Side-chain replacements in a minibinder against a bacterial toxin

The target, a bacterial toxin: MAKVIFRQEAINDLNDIWTYTYEKWSEKQADTYYATIKITCSGIGENPTIGKEYHGINRKLLGLTSGKHIIFYQQISNERIEIVRILHERMDLENQITY

The starting minibinder, 72 residues: SKEFEAFMKEQKARIAKADKEGNLEELIKLLQENIAYLKKNESKMSEPELDEAKGTINSLIVLIAIVKAEQQ

The predicted pose of the binder on its target:
Amino acid sequence: MAKVIFRQEAINDLNDIWTYTYEKWSEKQADTYYATIKITCSGIGENPTIGKEYHGINRKLLGLTSGKHIIFYQQISNERIEIVRILHERMDLENQITY
Amino acid sequence: SKEFEAFMKEQKARIAKADKEGNLEELIKLLQENIAYLKKNESKMSEPELDEAKGTINSLIVLIAIVKAEQQ
Repeated sequence: MAKVIFRQEAINDLNDIWTYTYEKWSEKQADTYYATIKITCSGIGENPTIGKEYHGINRKLLGLTSGKHIIFYQQISNERIEIVRILHERMDLENQITY
Repeated sequence: SKEFEAFMKEQKARIAKADKEGNLEELIKLLQENIAYLKKNESKMSEPELDEAKGTINSLIVLIAIVKAEQQ
């Protein structure tokens, strides 16, 4: 089982997802969706190869869908996984993308 | 379309070069160019073209995060 580490940008993404979900629907739905993403991230630690390989760049990058978002991660070592970003599967082009 | 294919080929070459050089400013510029292209052309693009364009934007966002961490 690999240890799952969240990069600060991924933590910020997750908080933004919670806030958006809260504003759009409810606190209960925001809590549930947040927890679902976190559980999915823990599952990556159990099976680091579960995600889809993303080939548009010269990096080993994996992505795993949870709801409407894609969890982007890299395997750093046999025992360590880093969650890099959590991005919406459909880009919201009217909002600025934080990078 | 041939116009889309030419655009993506040029962009991917520039992305690979910017990544190799650690040129974060160029990667951010490329991200902005790809977003602008999608906004301008999305109504004329096929579903496979839209998927590729959106995938490239996502890859750039993640690559910027990776390169930024390597320099800090």

The site is a patch of the target's strands and neighbouring loops. Binder helix 3 lies across target Phe72, Val84, Arg85 and Leu87, helix 2 meets target Leu93, Ile97 and Tyr99, and binder Asp19 and Glu70 form salt bridges with target Arg59. All structures and outcomes here are computed predictions, untested by experiment.

If the binder undergoes Ile66Ala, its complex is predicted to form far less readily. The isoleucine, on helix 3, rests against target Gln74. Alanine removes most of that side chain, and the binder no longer has a well-defined placement.

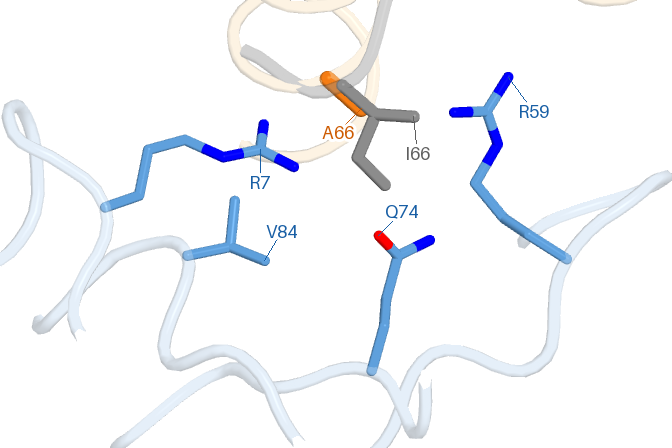
Ile66Ala, with the old side chain gray, the new one orange, and target Arg7, Arg59, Gln74 and Val84 blue. Only one of the repeated predictions is pictured each time, with dashes for its possible hydrogen bonds; the text goes by what most predictions agree on, which may be fewer bonds.

In the Ile66Glu variant, the modelled interaction is greatly weakened relative to the start. Glutamate has the length to reach target Gln74, yet no reliable pose emerges, which suggests that a charged group is a poor substitute for hydrocarbon here.

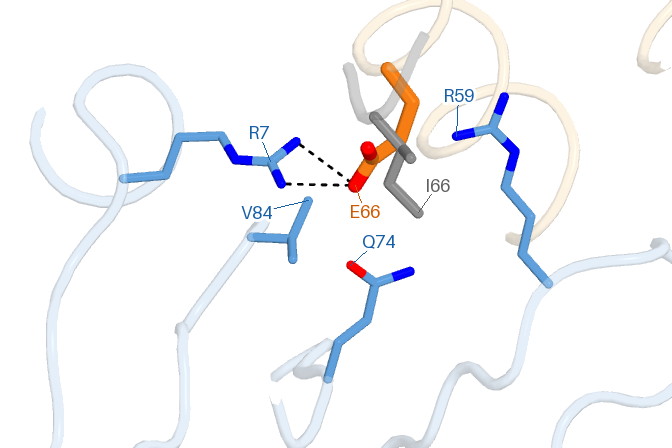
Ile66Glu beside target Arg7, Arg59, Gln74 and Val84.

Predicted binding after Lys39Phe is worse than that of the starting design. The lysine, on helix 2, lies against target Leu93. A ring might seem a natural partner for leucine, but the variant's placement is too uncertain to show why it loses ground.

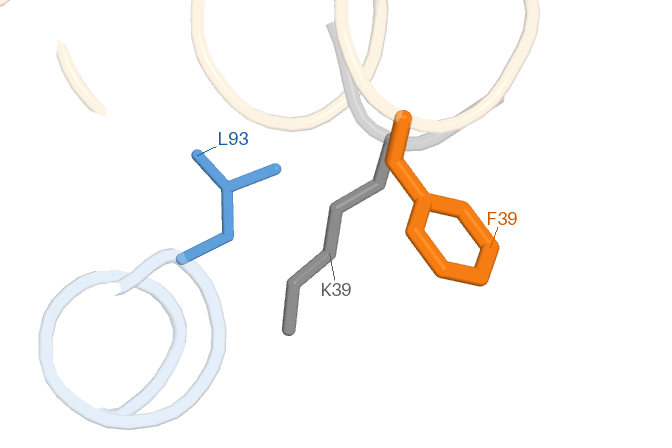
Lys39Phe beside target Leu93.

Computed binding strength for Val62Leu is lower than for the start. The valine sits on helix 3 among target Leu61, Phe72, Val84 and Arg85. Leucine is also hydrophobic but reaches farther and may crowd them, though there is no dependable pose to confirm this.

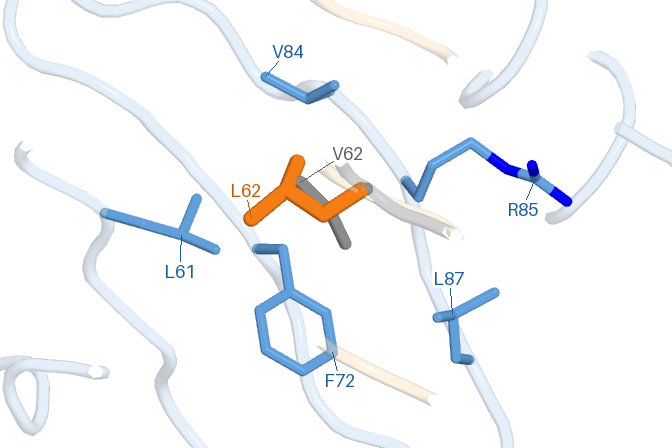
Val62Leu laid onto the earlier pose, with target Leu61, Phe72, Val84, Arg85 and Leu87.

With Val67Trp, predicted affinity is diminished versus the start. This helix 3 valine only grazes target Arg59. Tryptophan leaves the docking unresolved, perhaps because the large ring is hard to accommodate.

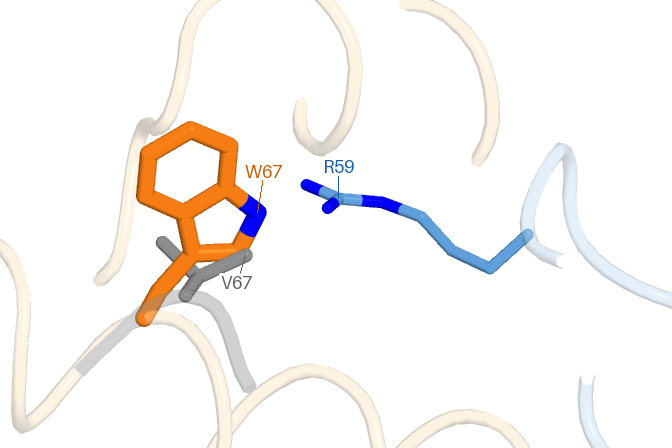
Val67Trp laid onto the earlier pose, near target Arg59.

The binder bearing Ile66Val is expected to engage the target less tightly than the start does. Valine keeps the branching of the side chain that meets target Gln74 but is a carbon shorter. The pose becomes uncertain, and reach seems to matter along with hydrophobicity.

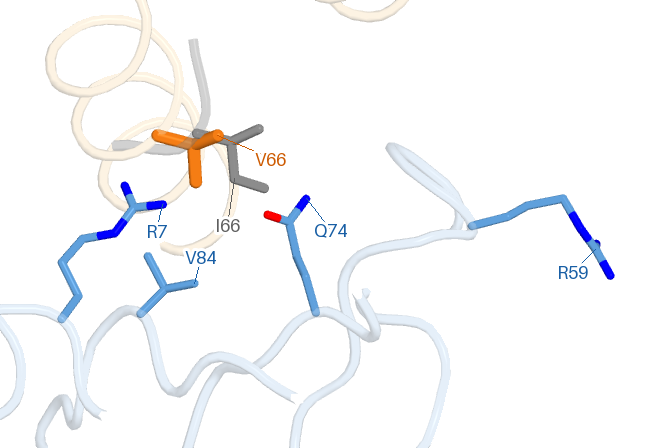
Ile66Val with target Arg7, Arg59, Gln74 and Val84.

If the binder undergoes Val62Trp, the complex is predicted to form less readily. The pose shifts, and the ring lies against target Tyr54, Ile70, Phe72, Leu87 and Met91. Helix 1 gains contacts along target Gly56 to Asn58, but binder Leu31, Leu38 and Ile57 lose target Tyr99, Leu93 and Met91, respectively. The ring apparently finds room at the expense of the original fit.

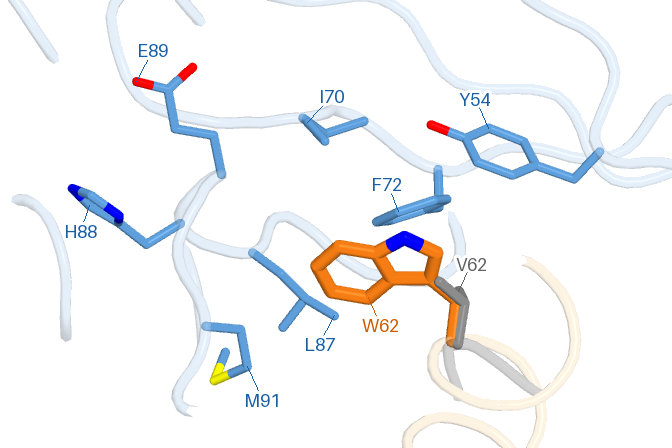
Val62Trp, the old binder laid onto the new pose, with target Tyr54, Ile70, Phe72, Leu87 and Met91.

In the Ile66Gln variant, the computed interaction is weakened. An amide could in principle hydrogen bond with target Gln74, where isoleucine packs, but no trustworthy arrangement appears. The position seems to prefer a sizeable nonpolar side chain.

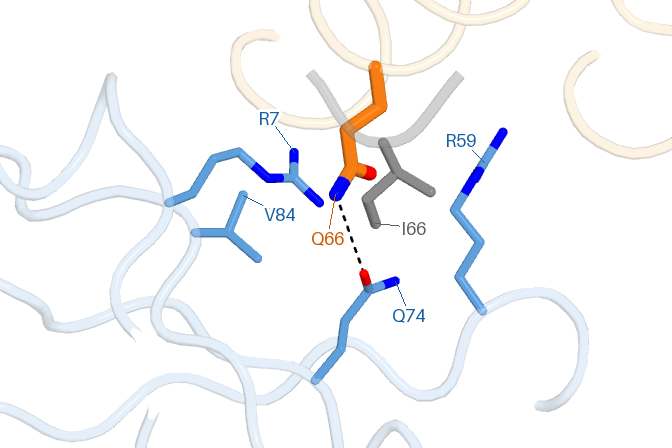
Ile66Gln with target Arg7, Arg59, Gln74 and Val84.

Predicted binding after Ile61Glu is far worse than that of the running best, still the starting design. This helix 3 isoleucine nestles against target Leu87 and Ile97. Burying a carboxylate there would probably be costly, and the variant finds no clear pose.

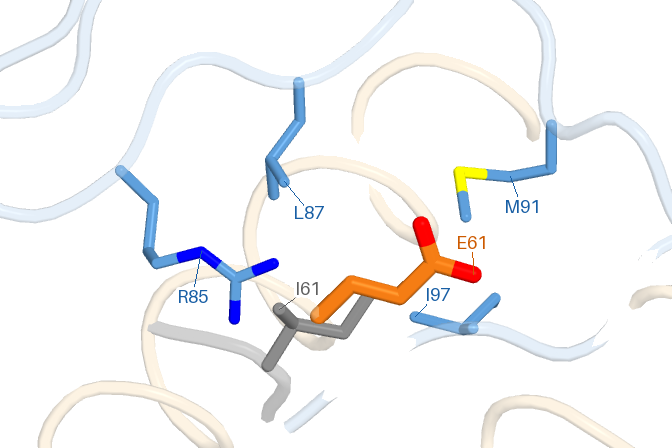
Ile61Glu laid onto the earlier pose, with target Arg85, Leu87, Met91 and Ile97.

Modelled binding strength for Ala69Glu is higher than for the start. Near the end of helix 3, alanine hardly reaches target Arg7, whereas glutamate lies against it. Binder Asp19 also gains packing and a backbone hydrogen bond with target Asn58. These gains seem to outweigh the nearby negative charge of target Glu82, and the variant becomes the running best.

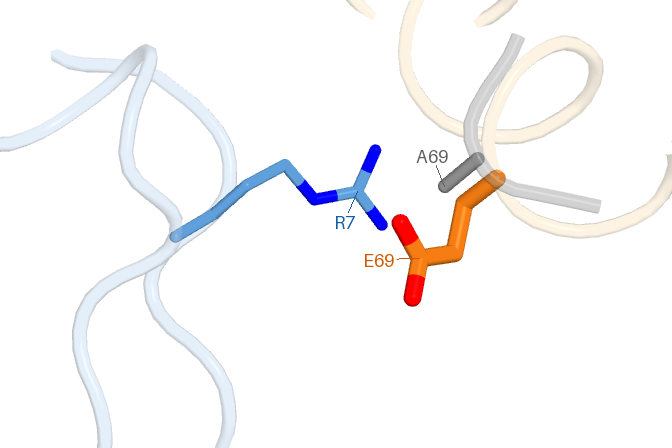
Ala69Glu beside target Arg7.

With Glu69Gln, predicted affinity stays about that of the running best. Glutamine still lies against target Arg7, hydrogen bonds to it and removes the like charge near target Glu82. However, binder Asp19 loses target Asn58, and binder Lys54 loses its packing with target Arg90. The changes may cancel, and Glu69 stays.

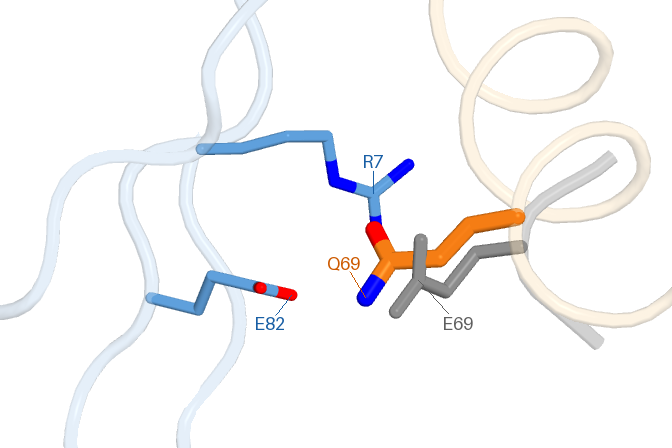
Glu69Gln with target Arg7 and Glu82.

The binder bearing Ala65Ser is predicted to engage the target more tightly than the running best does. This helix 3 position keeps its backbone hydrogen bond to target Arg7 and its packing against Arg85, while serine adds hydrogen bonds to target Glu9 and Arg85. A small hydroxyl appears to suit this polar spot, and new packing elsewhere, on target Ile57 and Tyr99, may help. Ser65 is carried forward with Glu69.

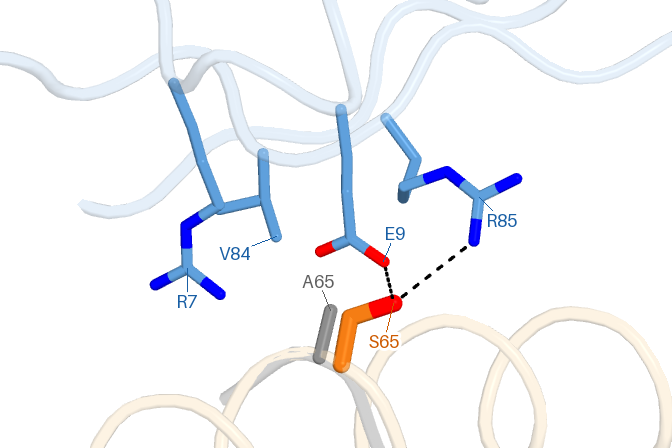
Ala65Ser with target Arg7, Glu9, Val84 and Arg85.

If the binder undergoes Lys68Leu, the complex is expected to form far less readily. This helix 3 lysine hydrogen bonds to the backbone of target Tyr99 in the starting design but only brushes that residue in the running best. Leucine makes no lasting contact. So small a difference does not explain so large a loss.

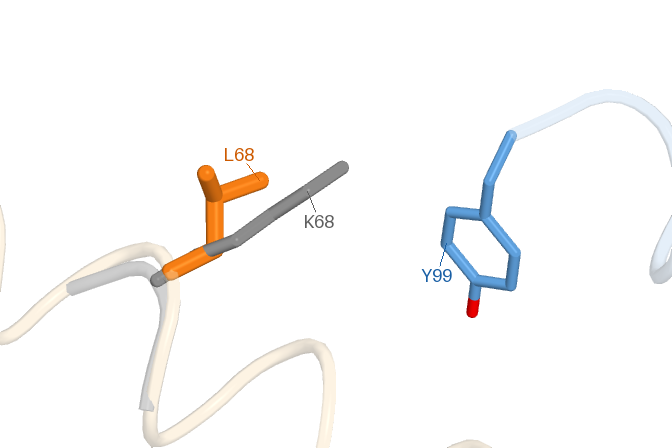
Lys68Leu near target Tyr99.

In the Asp19Glu variant, the modelled interaction is roughly preserved. The longer acid on helix 1 keeps the salt bridge to target Arg59, packs along target Ile57 to Arg59 and hydrogen bonds to that loop's backbone. Binder Ile15 and Ser59 meanwhile lose target Ile57, possibly offsetting the gain. Asp19 stays.

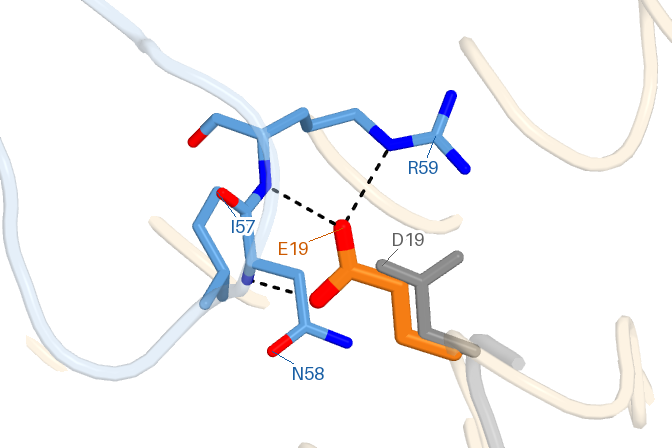
Asp19Glu with target Ile57, Asn58 and Arg59.

Predicted binding after Ser65Asp is worse than that of the running best. Aspartate forms a salt bridge with target Arg85 but gives up the hydrogen bond to target Glu9, which now also has binder Glu69 close by. The likely trouble is too much negative charge in one place.

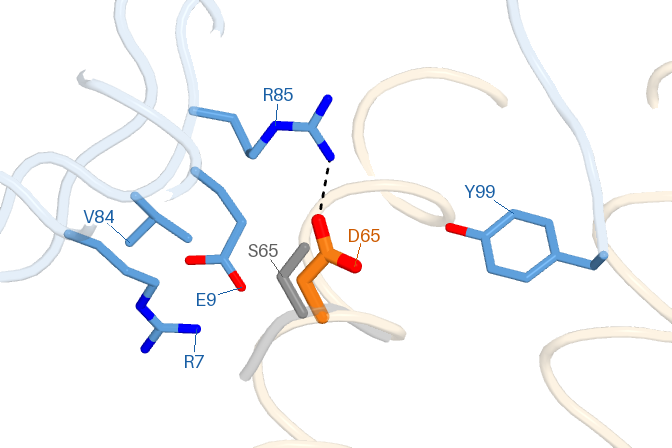
Ser65Asp with target Arg7, Glu9, Val84, Arg85 and Tyr99.

Computed binding strength for Ile66Val, now alongside Ser65 and Glu69, is lower than for the running best. Here isoleucine only skims target Arg7, Arg59, Gln74 and Val84. Valine settles against target Arg59, while binder Ile15 and Ser59 lose target Ile57. The longer side chain may help seat the helix despite its light contacts.

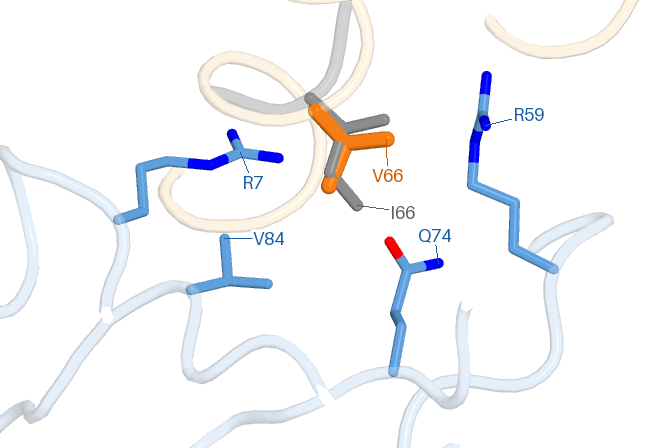
Ile66Val among target Arg7, Arg59, Gln74 and Val84.

With Val67Gln, predicted affinity is diminished versus the running best. Either side chain makes only glancing contact with target Arg59. Binder Ile66 gains packing, but binder Ile15 and Ser59 lose target Ile57, and binder Ile28 loses target Tyr99, so the effect is probably indirect.

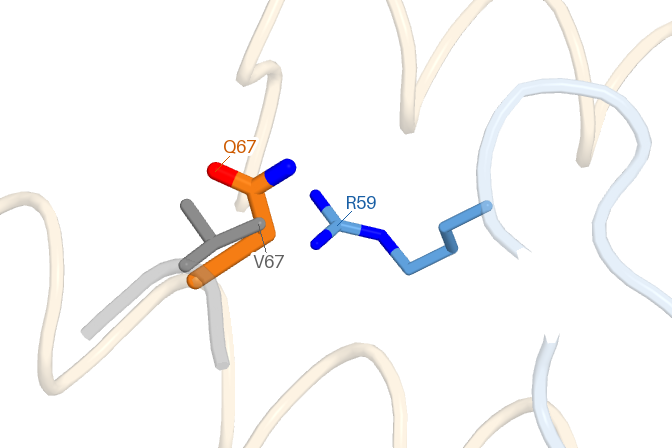
Val67Gln near target Arg59.

The binder bearing Lys54Tyr is predicted to engage the target far more tightly than the running best does. The lysine, on helix 3, has no stable partner, whereas tyrosine lies against target Arg90 and Leu93. A neutral ring plausibly suits both the arginine and the leucine better than a positive charge does. Binder Leu38 also meets target Leu93, and binder Ala16 and Asp19 hydrogen bond to target Asn58. Binder Ile15 and Ser59 lose target Ile57 here too, so that loss alone need not be harmful. The tyrosine is kept.

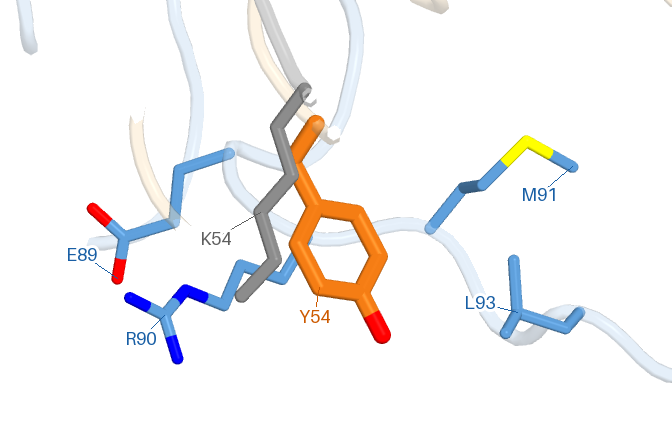
Lys54Tyr with target Glu89, Arg90, Met91 and Leu93.

If the binder undergoes Val62Ala, the complex is predicted to form about as readily as with the running best. Alanine keeps target Phe72 but lets go of Leu61, Val84 and Arg85. New hydrogen bonds from helix 1 to the backbone of target Gly56 and Arg59 may compensate. Val62 stays.

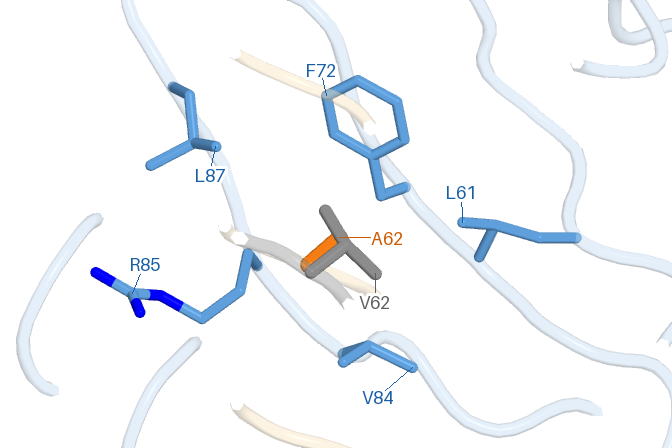
Val62Ala with target Leu61, Phe72, Val84, Arg85 and Leu87.

The best design overall is Lys54Tyr/Ala65Ser/Ala69Glu, with a confidently modelled interface and predicted binding far better than at the start.

Its sequence: SKEFEAFMKEQKARIAKADKEGNLEELIKLLQENIAYLKKNESKMSEPELDEAYGTINSLIVLISIVKEEQQ

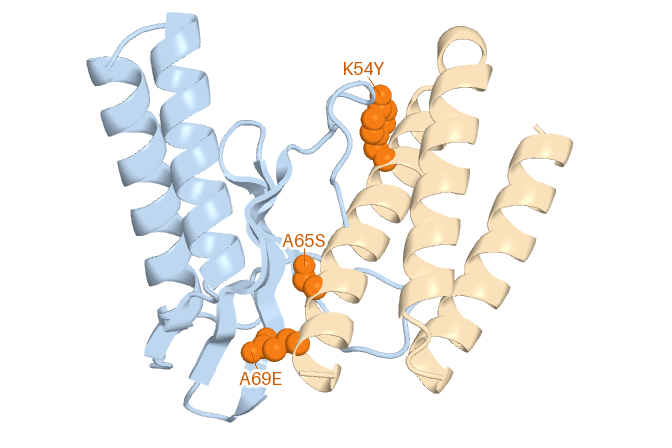
The final complex, target pale blue and binder pale orange, with the Lys54Tyr/Ala65Ser/Ala69Glu side chains as orange spheres.

The predictions favor an interface carried by binder helix 3, with a nonpolar middle: isoleucine at 61 against target Leu87 and Ile97, a small side chain at 62 against target Phe72, and isoleucine at 66. Toward one end they favor tyrosine at 54, against target Arg90 and Leu93. Toward the other they favor serine at 65, bonding to target Glu9 and Arg85, and glutamate or glutamine at 69 to reach target Arg7, with which the glutamate forms a salt bridge in the final model. On the flanks, either acid at binder position 19 pairs with target Arg59, and helix 2 covers target Leu93 and Tyr99.

In the binder, the predictions argue against an acid at 61 or 65, anything bulkier than valine at 62, and shorter or polar side chains at 66. They also disfavor phenylalanine for Lys39, tryptophan or glutamine for Val67, and leucine for Lys68, so a residue with little visible contact is not necessarily free to change.